# Fitting a nanobody to the helices of a DUF4476 protein

The surface this nanobody covers is mostly helical, with aromatic and aliphatic side chains set among polar and charged ones. It belongs to a DUF4476 domain-containing protein from Flavobacteriaceae. Every structure and binding outcome here comes from computation, with no experimental measurement behind it.

Target sequence: MKLTNDQFEASAYIFEKANGNKKTEYEEELIAESGLAELKPNELKIQIINGLNSGLYSDSNERISAYWTLSKIHDTNLIHDFRKWLKTEFENQEPLAVYQLMIALGNLEEPIFNKNRTGSAFNETELNLRDAENYLKSL

Starting nanobody: QLQLVESGGGLVQAGGSMRLSCAASRNIIRFVVGWHRQAPGKQRELVAKIYLETTDYADSVKGRFTISRDNTKNTVYLQMNSLKVEDTAVYYCAANLEDPVLEYWGQGTQVTVSS

In silico complex, binder last:
């Protein structure tokens, strides 16, 4: 099933909670209201991956929310998936989606940004696309 | 998932005033919300933006335009005073979030300032 924006946010909190992070009252309420609280975190992860891979999320903001949510798992097994999606978003010239995936990979210690770049979603589009391309070529 | 709808545009004489509204389909308190404009043959430019209590304006509109918001209505306003012919453009509302990195745009509303 297609996740809403609130369900992506709740999923991020579920994954953070599974990693031992305490959640605020607001965040716990969002989890409870999402209808996702009964899913095991691994089942939720697989559902989000399958939605991305089947093209369920045609809007780039939806895909960005999914990438952001999955990044909260901090799972190095997702590097392969993040790289695949990065290639697709780069080929389709989706710079915000490219940037979100660069952050996800960087959080997993991948050498995605050129040395000493701070990275910015909105002000460094050309540099982000350059670095994403260089990373993909290096694989 | 976030819908933005501009309203309030139209025809106004130079020196006049006009107020634009940007209504959001849900709470936008975490977003940076901005008004942009695009005149014929020109690139889209930022006019004003608001985040929480902080506002920022393009030099060309400082002292004439005021951005504000009403969180109870999920609405951001652009009050435009002392309008000039060069203010003629399509005005767009945009909402940006950095974490995750999201960007939403409205459809635009035409503002025409006649001499």
């Amino acid at each position: 099933m297609k996740l809403t924006n609130d369900q992506f946010e709740a999923s991020a909190y579920i994954f953070e909670k599974a990693n031992g992070n305490k959640k605020t009252e607001y965040e716990e309420e969002l989890i409870a209201e999402s209808g996702l609280a009964e899913l095991k975190p691994n089942e939720l992860k697989i559902q989000i991956i399958n939605g991305l891979n089947s093209g369920l999320y045609s809007d780039s903001n939806e895909r960005i929310s999914a990438y952001w949510t999955l990044s909260k798992i901090h799972d190095t097994n997702l590097i392969h998936d993040f790289r695949k999606w990065l290639k697709t978003e780069f080929e389709n010239q989706e710079p915000l989606a490219v940037y979100q995936l660069m952050i996800a990979l960087g959080n997993l210690e991948e050498p995605i940004f050129n040395k000493n770049r701070t990275g910015s979603a909105f002000n460094e589009t050309e540099l982000n696309l350059r670095d994403a391309e260089n990373y993909l070529k290096s694989l | 998932q976030l819908q933005l709808v501009e309203s309030g545009g139209g025809l106004v004489q130079a020196g006049g005033s006009m107020r634009l509204s940007c209504a959001a389909s849900r709470n936008i308190i975490r977003f940076v919300v901005g008004w942009h404009r695009q005149a014929p043959g020109k690139q889209r430019e930022l006019v004003a933006k608001i985040y929480l209590e902080t506002t920022d304006y393009a030099d060309s509109v400082k002292g004439r335009f005021t951005i504000s918001r009403d969180n109870t209505k999920n609405t951001v306003y652009l009050q435009m005073n002392s309008l000039k012919v060069e203010d003629t453009a399509v005005y767009y509302c945009a909402a940006n979030l950095e974490d995750p990195v999201l960007e939403y745009w409205g459809q635009g509303t035409q503002v025409t300032v006649s001499s």

Residues are numbered sequentially along each chain, not by an antibody scheme.

At the start, the binder relies mainly on its CDR3 loop. Its Val101 nestles among the target's Leu96, Tyr99, Gln100, Ala121 and Phe122, while neighboring loop residues meet the target's Asn61, Ile64 and Trp68. In CDR1, Arg30 forms a salt bridge with the target's Glu9. Each mutant is built on, and compared with, the best design so far, called the baseline.

## 1. Y51L

Y51L, in CDR2, is predicted to be neutral. Neither the aromatic tyrosine nor the smaller leucine keeps a contact with the target, which probably explains the indifference. The baseline retains Tyr51.

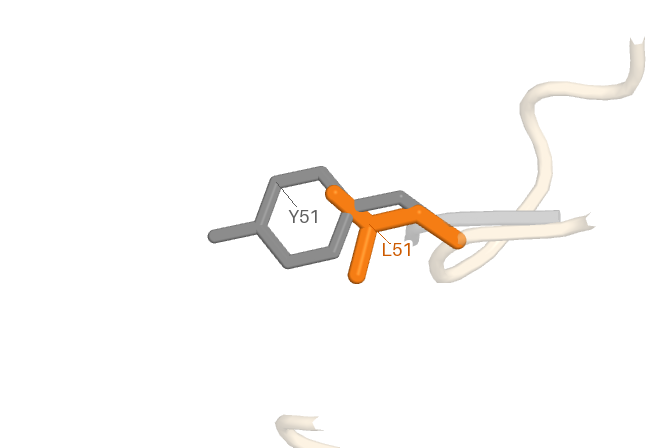
Y51L, with the old side chain in gray and the new in orange; target residues, blue in these close-ups, are too distant to appear here. These views use one predicted model apiece and draw its polar contacts as dashes; only those that persist from model to model count as bonds in the text.

## 2. V101I

The CDR3 mutant V101I is predicted to bind more weakly and is set aside. Valine lies against the target's Leu96, Tyr99, Gln100, Ala121 and Phe122, with its backbone hydrogen-bonded to Gln100. With isoleucine, the binder cannot be placed reliably. The side chain is only one carbon larger, which suggests there is little spare room.

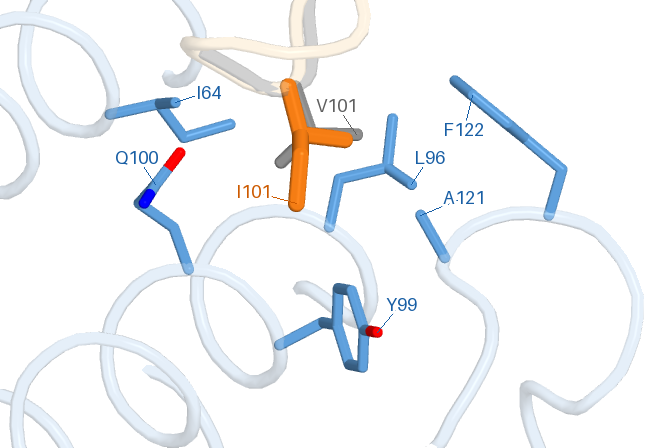
V101I among the target's Ile64, Leu96, Tyr99, Gln100, Ala121 and Phe122.

## 3. F31Y

F31Y, in CDR1, is a predicted gain and joins the baseline. The substitution adds a hydroxyl to the ring, making it more polar and able to form hydrogen bonds. Neither residue steadily touches the target at this stage, however, so the contacts leave the gain unexplained.

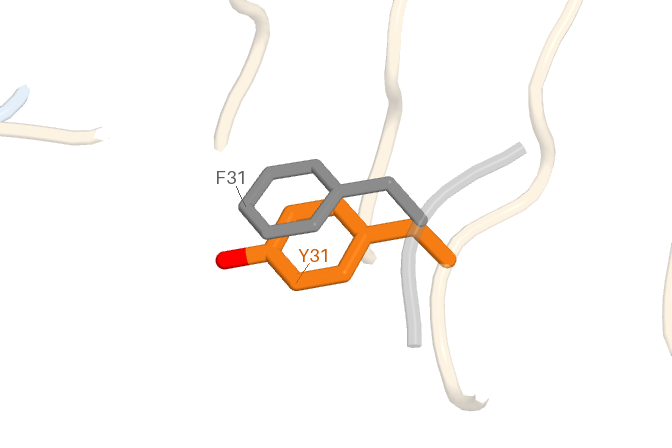
F31Y, with no target residue near enough to be drawn.

## 4. N96Y

N96Y, in CDR3, is expected to reduce affinity. Asparagine rests against the target's Phe122, whereas tyrosine finds no lasting partner and the binder shifts. Its Arg26 and Arg30 reach the target's Tyr26, and its Leu97 meets Trp68. In exchange, the binder's Asp99 and Pro100 let go of Trp68, and Val101 leaves the target's Leu96. The bulky ring may force an unfavorable trade, and Asn96 stays.

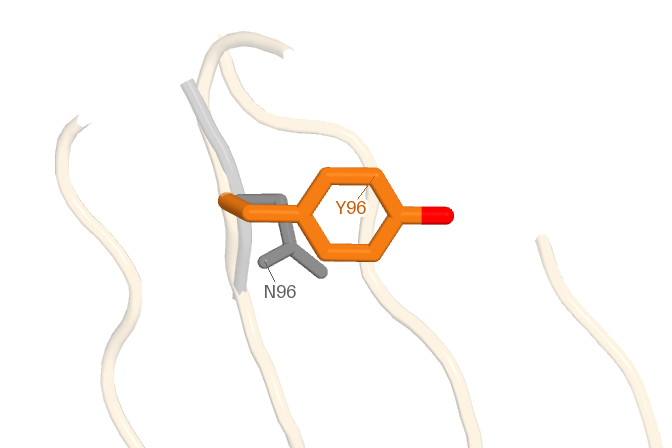
N96Y, with the old binder overlaid on the new pose and no target residue close enough to show.

## 5. V101Q

V101Q brings a large predicted loss. Valine's packing around the target's Leu96, Tyr99 and Phe122 gives way to a complex with no dependable arrangement. Glutamine is longer and ends in a polar amide, plausibly a poor match for a snug, largely nonpolar site. The baseline is unchanged.

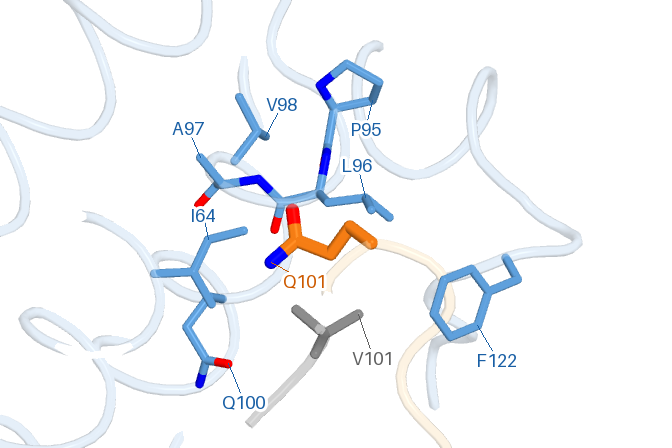
V101Q overlaid on the earlier pose, with target residues including Ile64, Leu96, Gln100 and Phe122.

## 6. E103D

Shortening an acidic CDR3 side chain with E103D is predicted to be deleterious. Both residues hydrogen-bond through the backbone to the target's Asn61 and lean on its Phe122, and aspartate also touches its Leu96. With charge preserved and no contact lost, the interface offers no clear explanation. Glu103 remains.

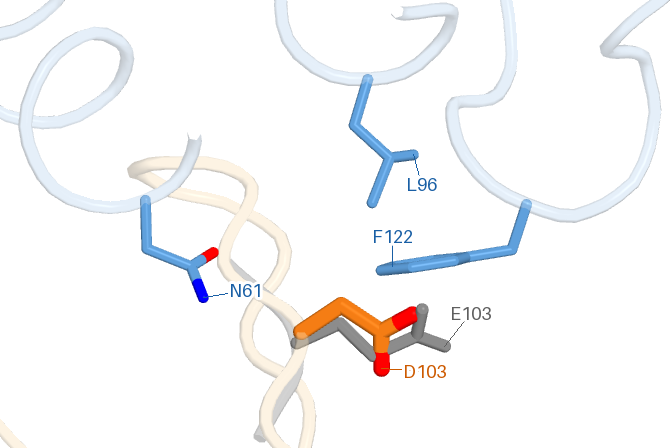
E103D beside the target's Asn61, Leu96 and Phe122.

## 7. Y104F

Y104F, at the end of CDR3, is predicted to destabilize the complex and is dropped. Tyrosine sits against the target's Asn61, but with phenylalanine the binder's position becomes uncertain. The missing hydroxyl may suit those polar surroundings, although no hydrogen bond from it to the target is evident.

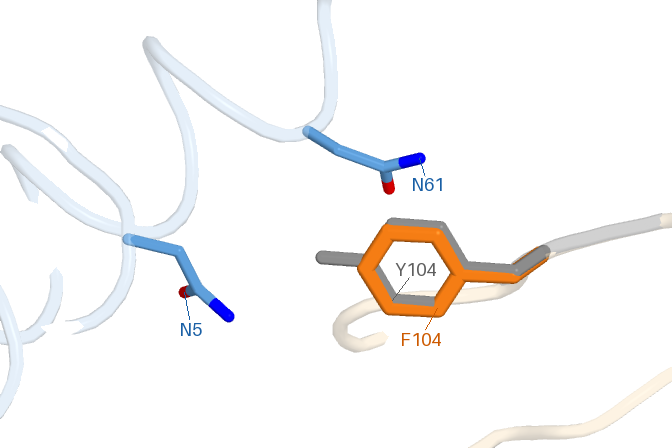
Y104F overlaid on the earlier pose, near the target's Asn5 and Asn61.

## 8. V101M

The V101M mutant is predicted to bind much more weakly, so valine stays. No well-defined pose replaces the one that holds valine against the target's Leu96, Tyr99 and Gln100. Methionine is hydrophobic but, like glutamine, long and flexible. Both fare worse than isoleucine, suggesting that a compact shape branched near the backbone matters.

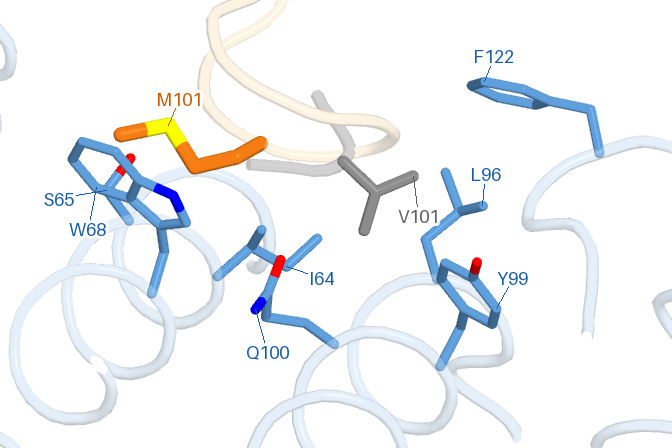
V101M with target residues including Ile64, Trp68, Leu96, Tyr99 and Gln100.

## 9. V101T

V101T is a predicted loss and is not kept. Threonine hydrogen-bonds to the target's Gln100 and touches Trp68, but gives up valine's nonpolar cluster. As the binder moves, its Arg30 meets the target's Tyr26, and its Tyr31 and Leu97 reach Glu9. Its Asp99 and Pro100 lose Trp68, and its Leu102 loses Asn61. Threonine is nearly valine's shape, with a hydroxyl replacing a methyl, so the site seems to need nonpolar character as well as fit.

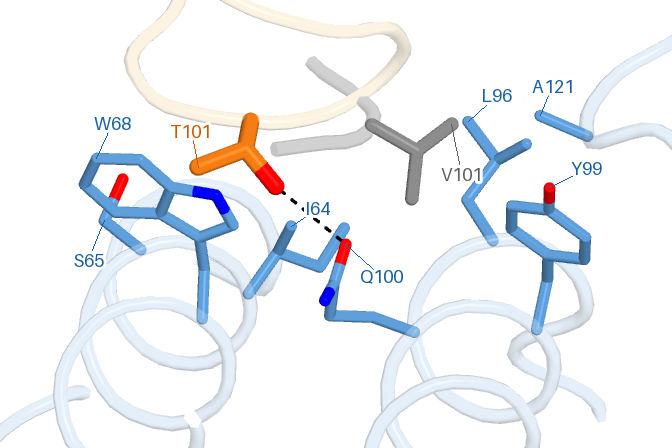
V101T with target residues including Trp68, Leu96, Tyr99, Gln100 and Ala121.

## 10. R26H

R26H, in CDR1, leaves predicted affinity about the same. Arginine forms salt bridges with the target's Asp6 and Glu9. Histidine holds no contact, though the binder's Gln1 now touches the target's Asp59. The bridges may be worth little overall, since charges must shed water to pair up. The baseline keeps Arg26.

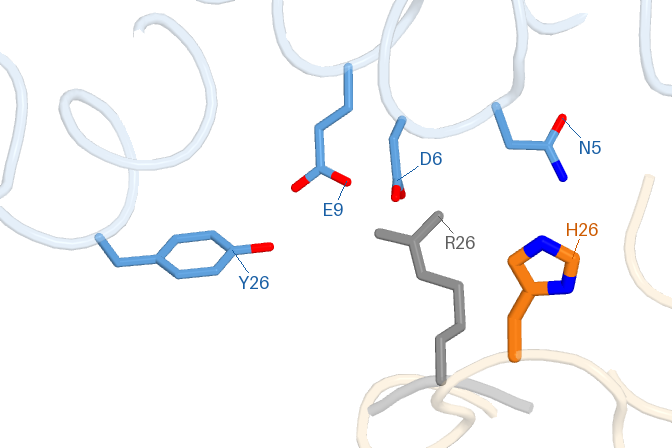
R26H near the target's Asn5, Asp6, Glu9 and Tyr26.

## 11. Y104N

Y104N is expected to reduce affinity sharply and is discarded. It removes the ring that rests on the target's Asn61, and the binder has no trustworthy placement. Phenylalanine costs less than asparagine here, which suggests that both tyrosine's ring and its hydroxyl contribute, perhaps partly by supporting the loop.

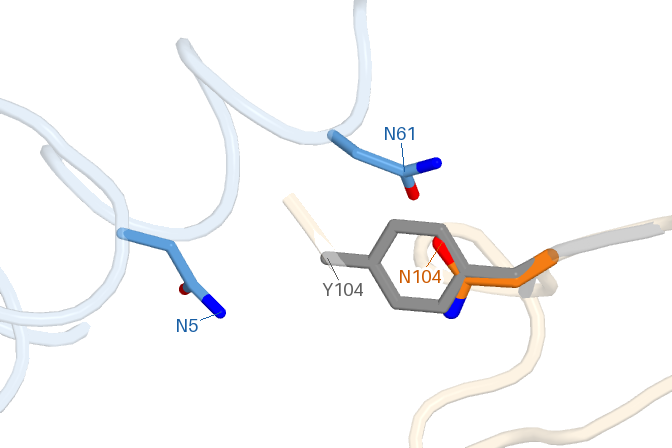
Y104N overlaid on the earlier pose, near the target's Asn5 and Asn61.

## 12. P100F

P100F, in CDR3, is predicted to bind much more tightly and becomes the baseline. Proline touches only the target's Trp68, while phenylalanine spreads across Ile64, Ser65 and Trp68. A broad aromatic ring plausibly covers this helical patch better, and removing proline also frees the backbone.

The binder resettles too, which may contribute. Its Arg26 and Asn27 gain contacts with the target's Tyr26, and its Arg30 with Tyr13. Its Asp99 loses the hydrogen bond to Trp68, and Val101 parts from the target's Ala121 and Phe122.

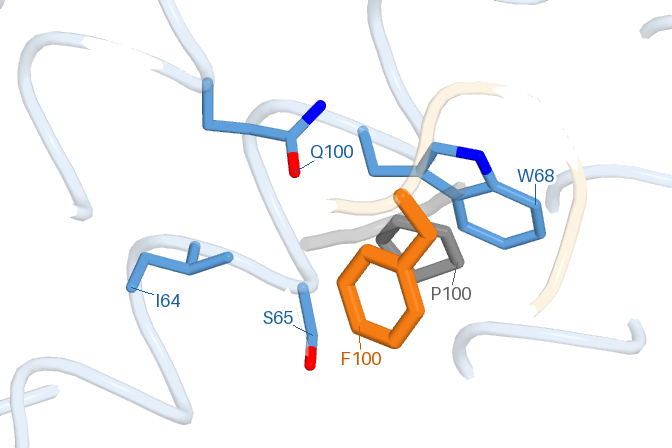
P100F beside the target's Ile64, Ser65, Trp68 and Gln100.

## 13. R30N

R30N, in CDR1, is predicted to be neutral, and arginine stays. Arginine lies against the target's Tyr13 and forms a salt bridge with Glu27, but also sits near the positive Lys23. Asparagine instead hydrogen-bonds to Tyr13 and Glu27. Removing an attraction and a repulsion together may roughly balance out.

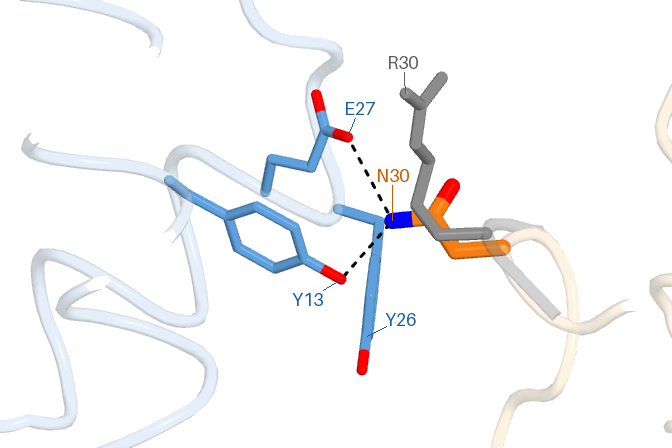
R30N with the target's Tyr13, Tyr26 and Glu27.

## 14. R30L

With R30L, no appreciable change in affinity is expected, and the baseline holds. Leucine gives up arginine's charge interactions but fits against the target's Tyr13, Tyr26 and Glu27. Charged, polar and nonpolar residues all fare alike here, perhaps because this patch offers both rings and polar groups as partners.

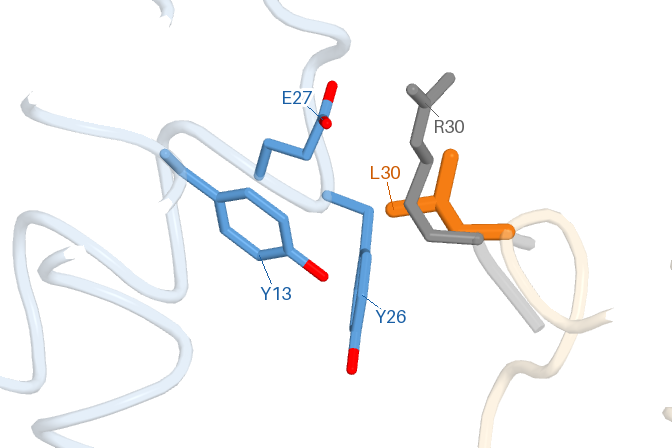
R30L with the target's Tyr13, Tyr26 and Glu27.

## 15. I28T

I28T, in CDR1, is predicted to be beneficial and is carried forward. Neither isoleucine nor the smaller, more polar threonine has a persistent target contact. Nearby, the binder's Tyr31 gains packing against the target's Glu9, while its Arg26 loses the hydrogen bond to the target's Tyr26. The effect may be an indirect adjustment of the loop, though the contacts do not establish a cause.

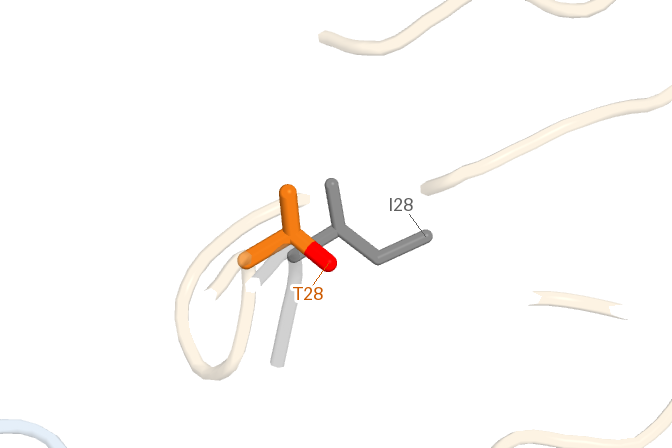
I28T, with no target residue near enough to be drawn.

## The resulting design

The best design overall is F31Y/P100F/I28T. It is predicted to bind much more tightly than the starting nanobody, and its interface is modelled with confidence.

Final nanobody: QLQLVESGGGLVQAGGSMRLSCAASRNTIRYVVGWHRQAPGKQRELVAKIYLETTDYADSVKGRFTISRDNTKNTVYLQMNSLKVEDTAVYYCAANLEDFVLEYWGQGTQVTVSS

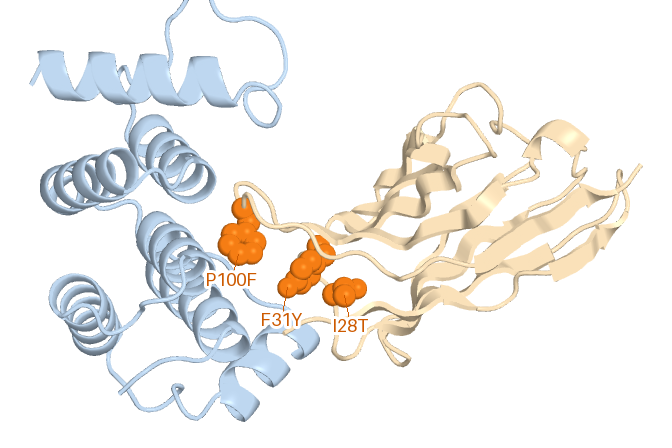
The final complex, with the target in pale blue, the binder in pale orange and the F31Y/P100F/I28T side chains as orange spheres.

## What this target wants from a binder

The predictions favor a hydrophobic core in CDR3. An aromatic ring at binder position 100 covers the target's Ile64, Ser65 and Trp68, and a compact valine at 101 fits among its Ile64, Leu96, Tyr99 and Gln100. The binder's Leu97 and Leu102 extend this packing, while its Glu98 and Asp99 supply hydrogen bonds to the target's Trp68, Gln100 and Asn107. These four flanking positions are untested.

In CDR1, the predictions favor threonine at 28 and tyrosine at 31, which in the final complex hydrogen-bonds to the target's Glu9. The binder's Arg26 and Arg30 pair with acidic target residues, but each can be replaced with little predicted change.

The substitutions to avoid are larger or more polar residues at binder position 101, tyrosine at 96, aspartate at 103, and removal of the hydroxyl or ring at 104. All are tested before P100F shifts the pose, and positions 96, 103 and 104 make no steady contact in the final complex. Even so, the available predictions favor keeping their original residues.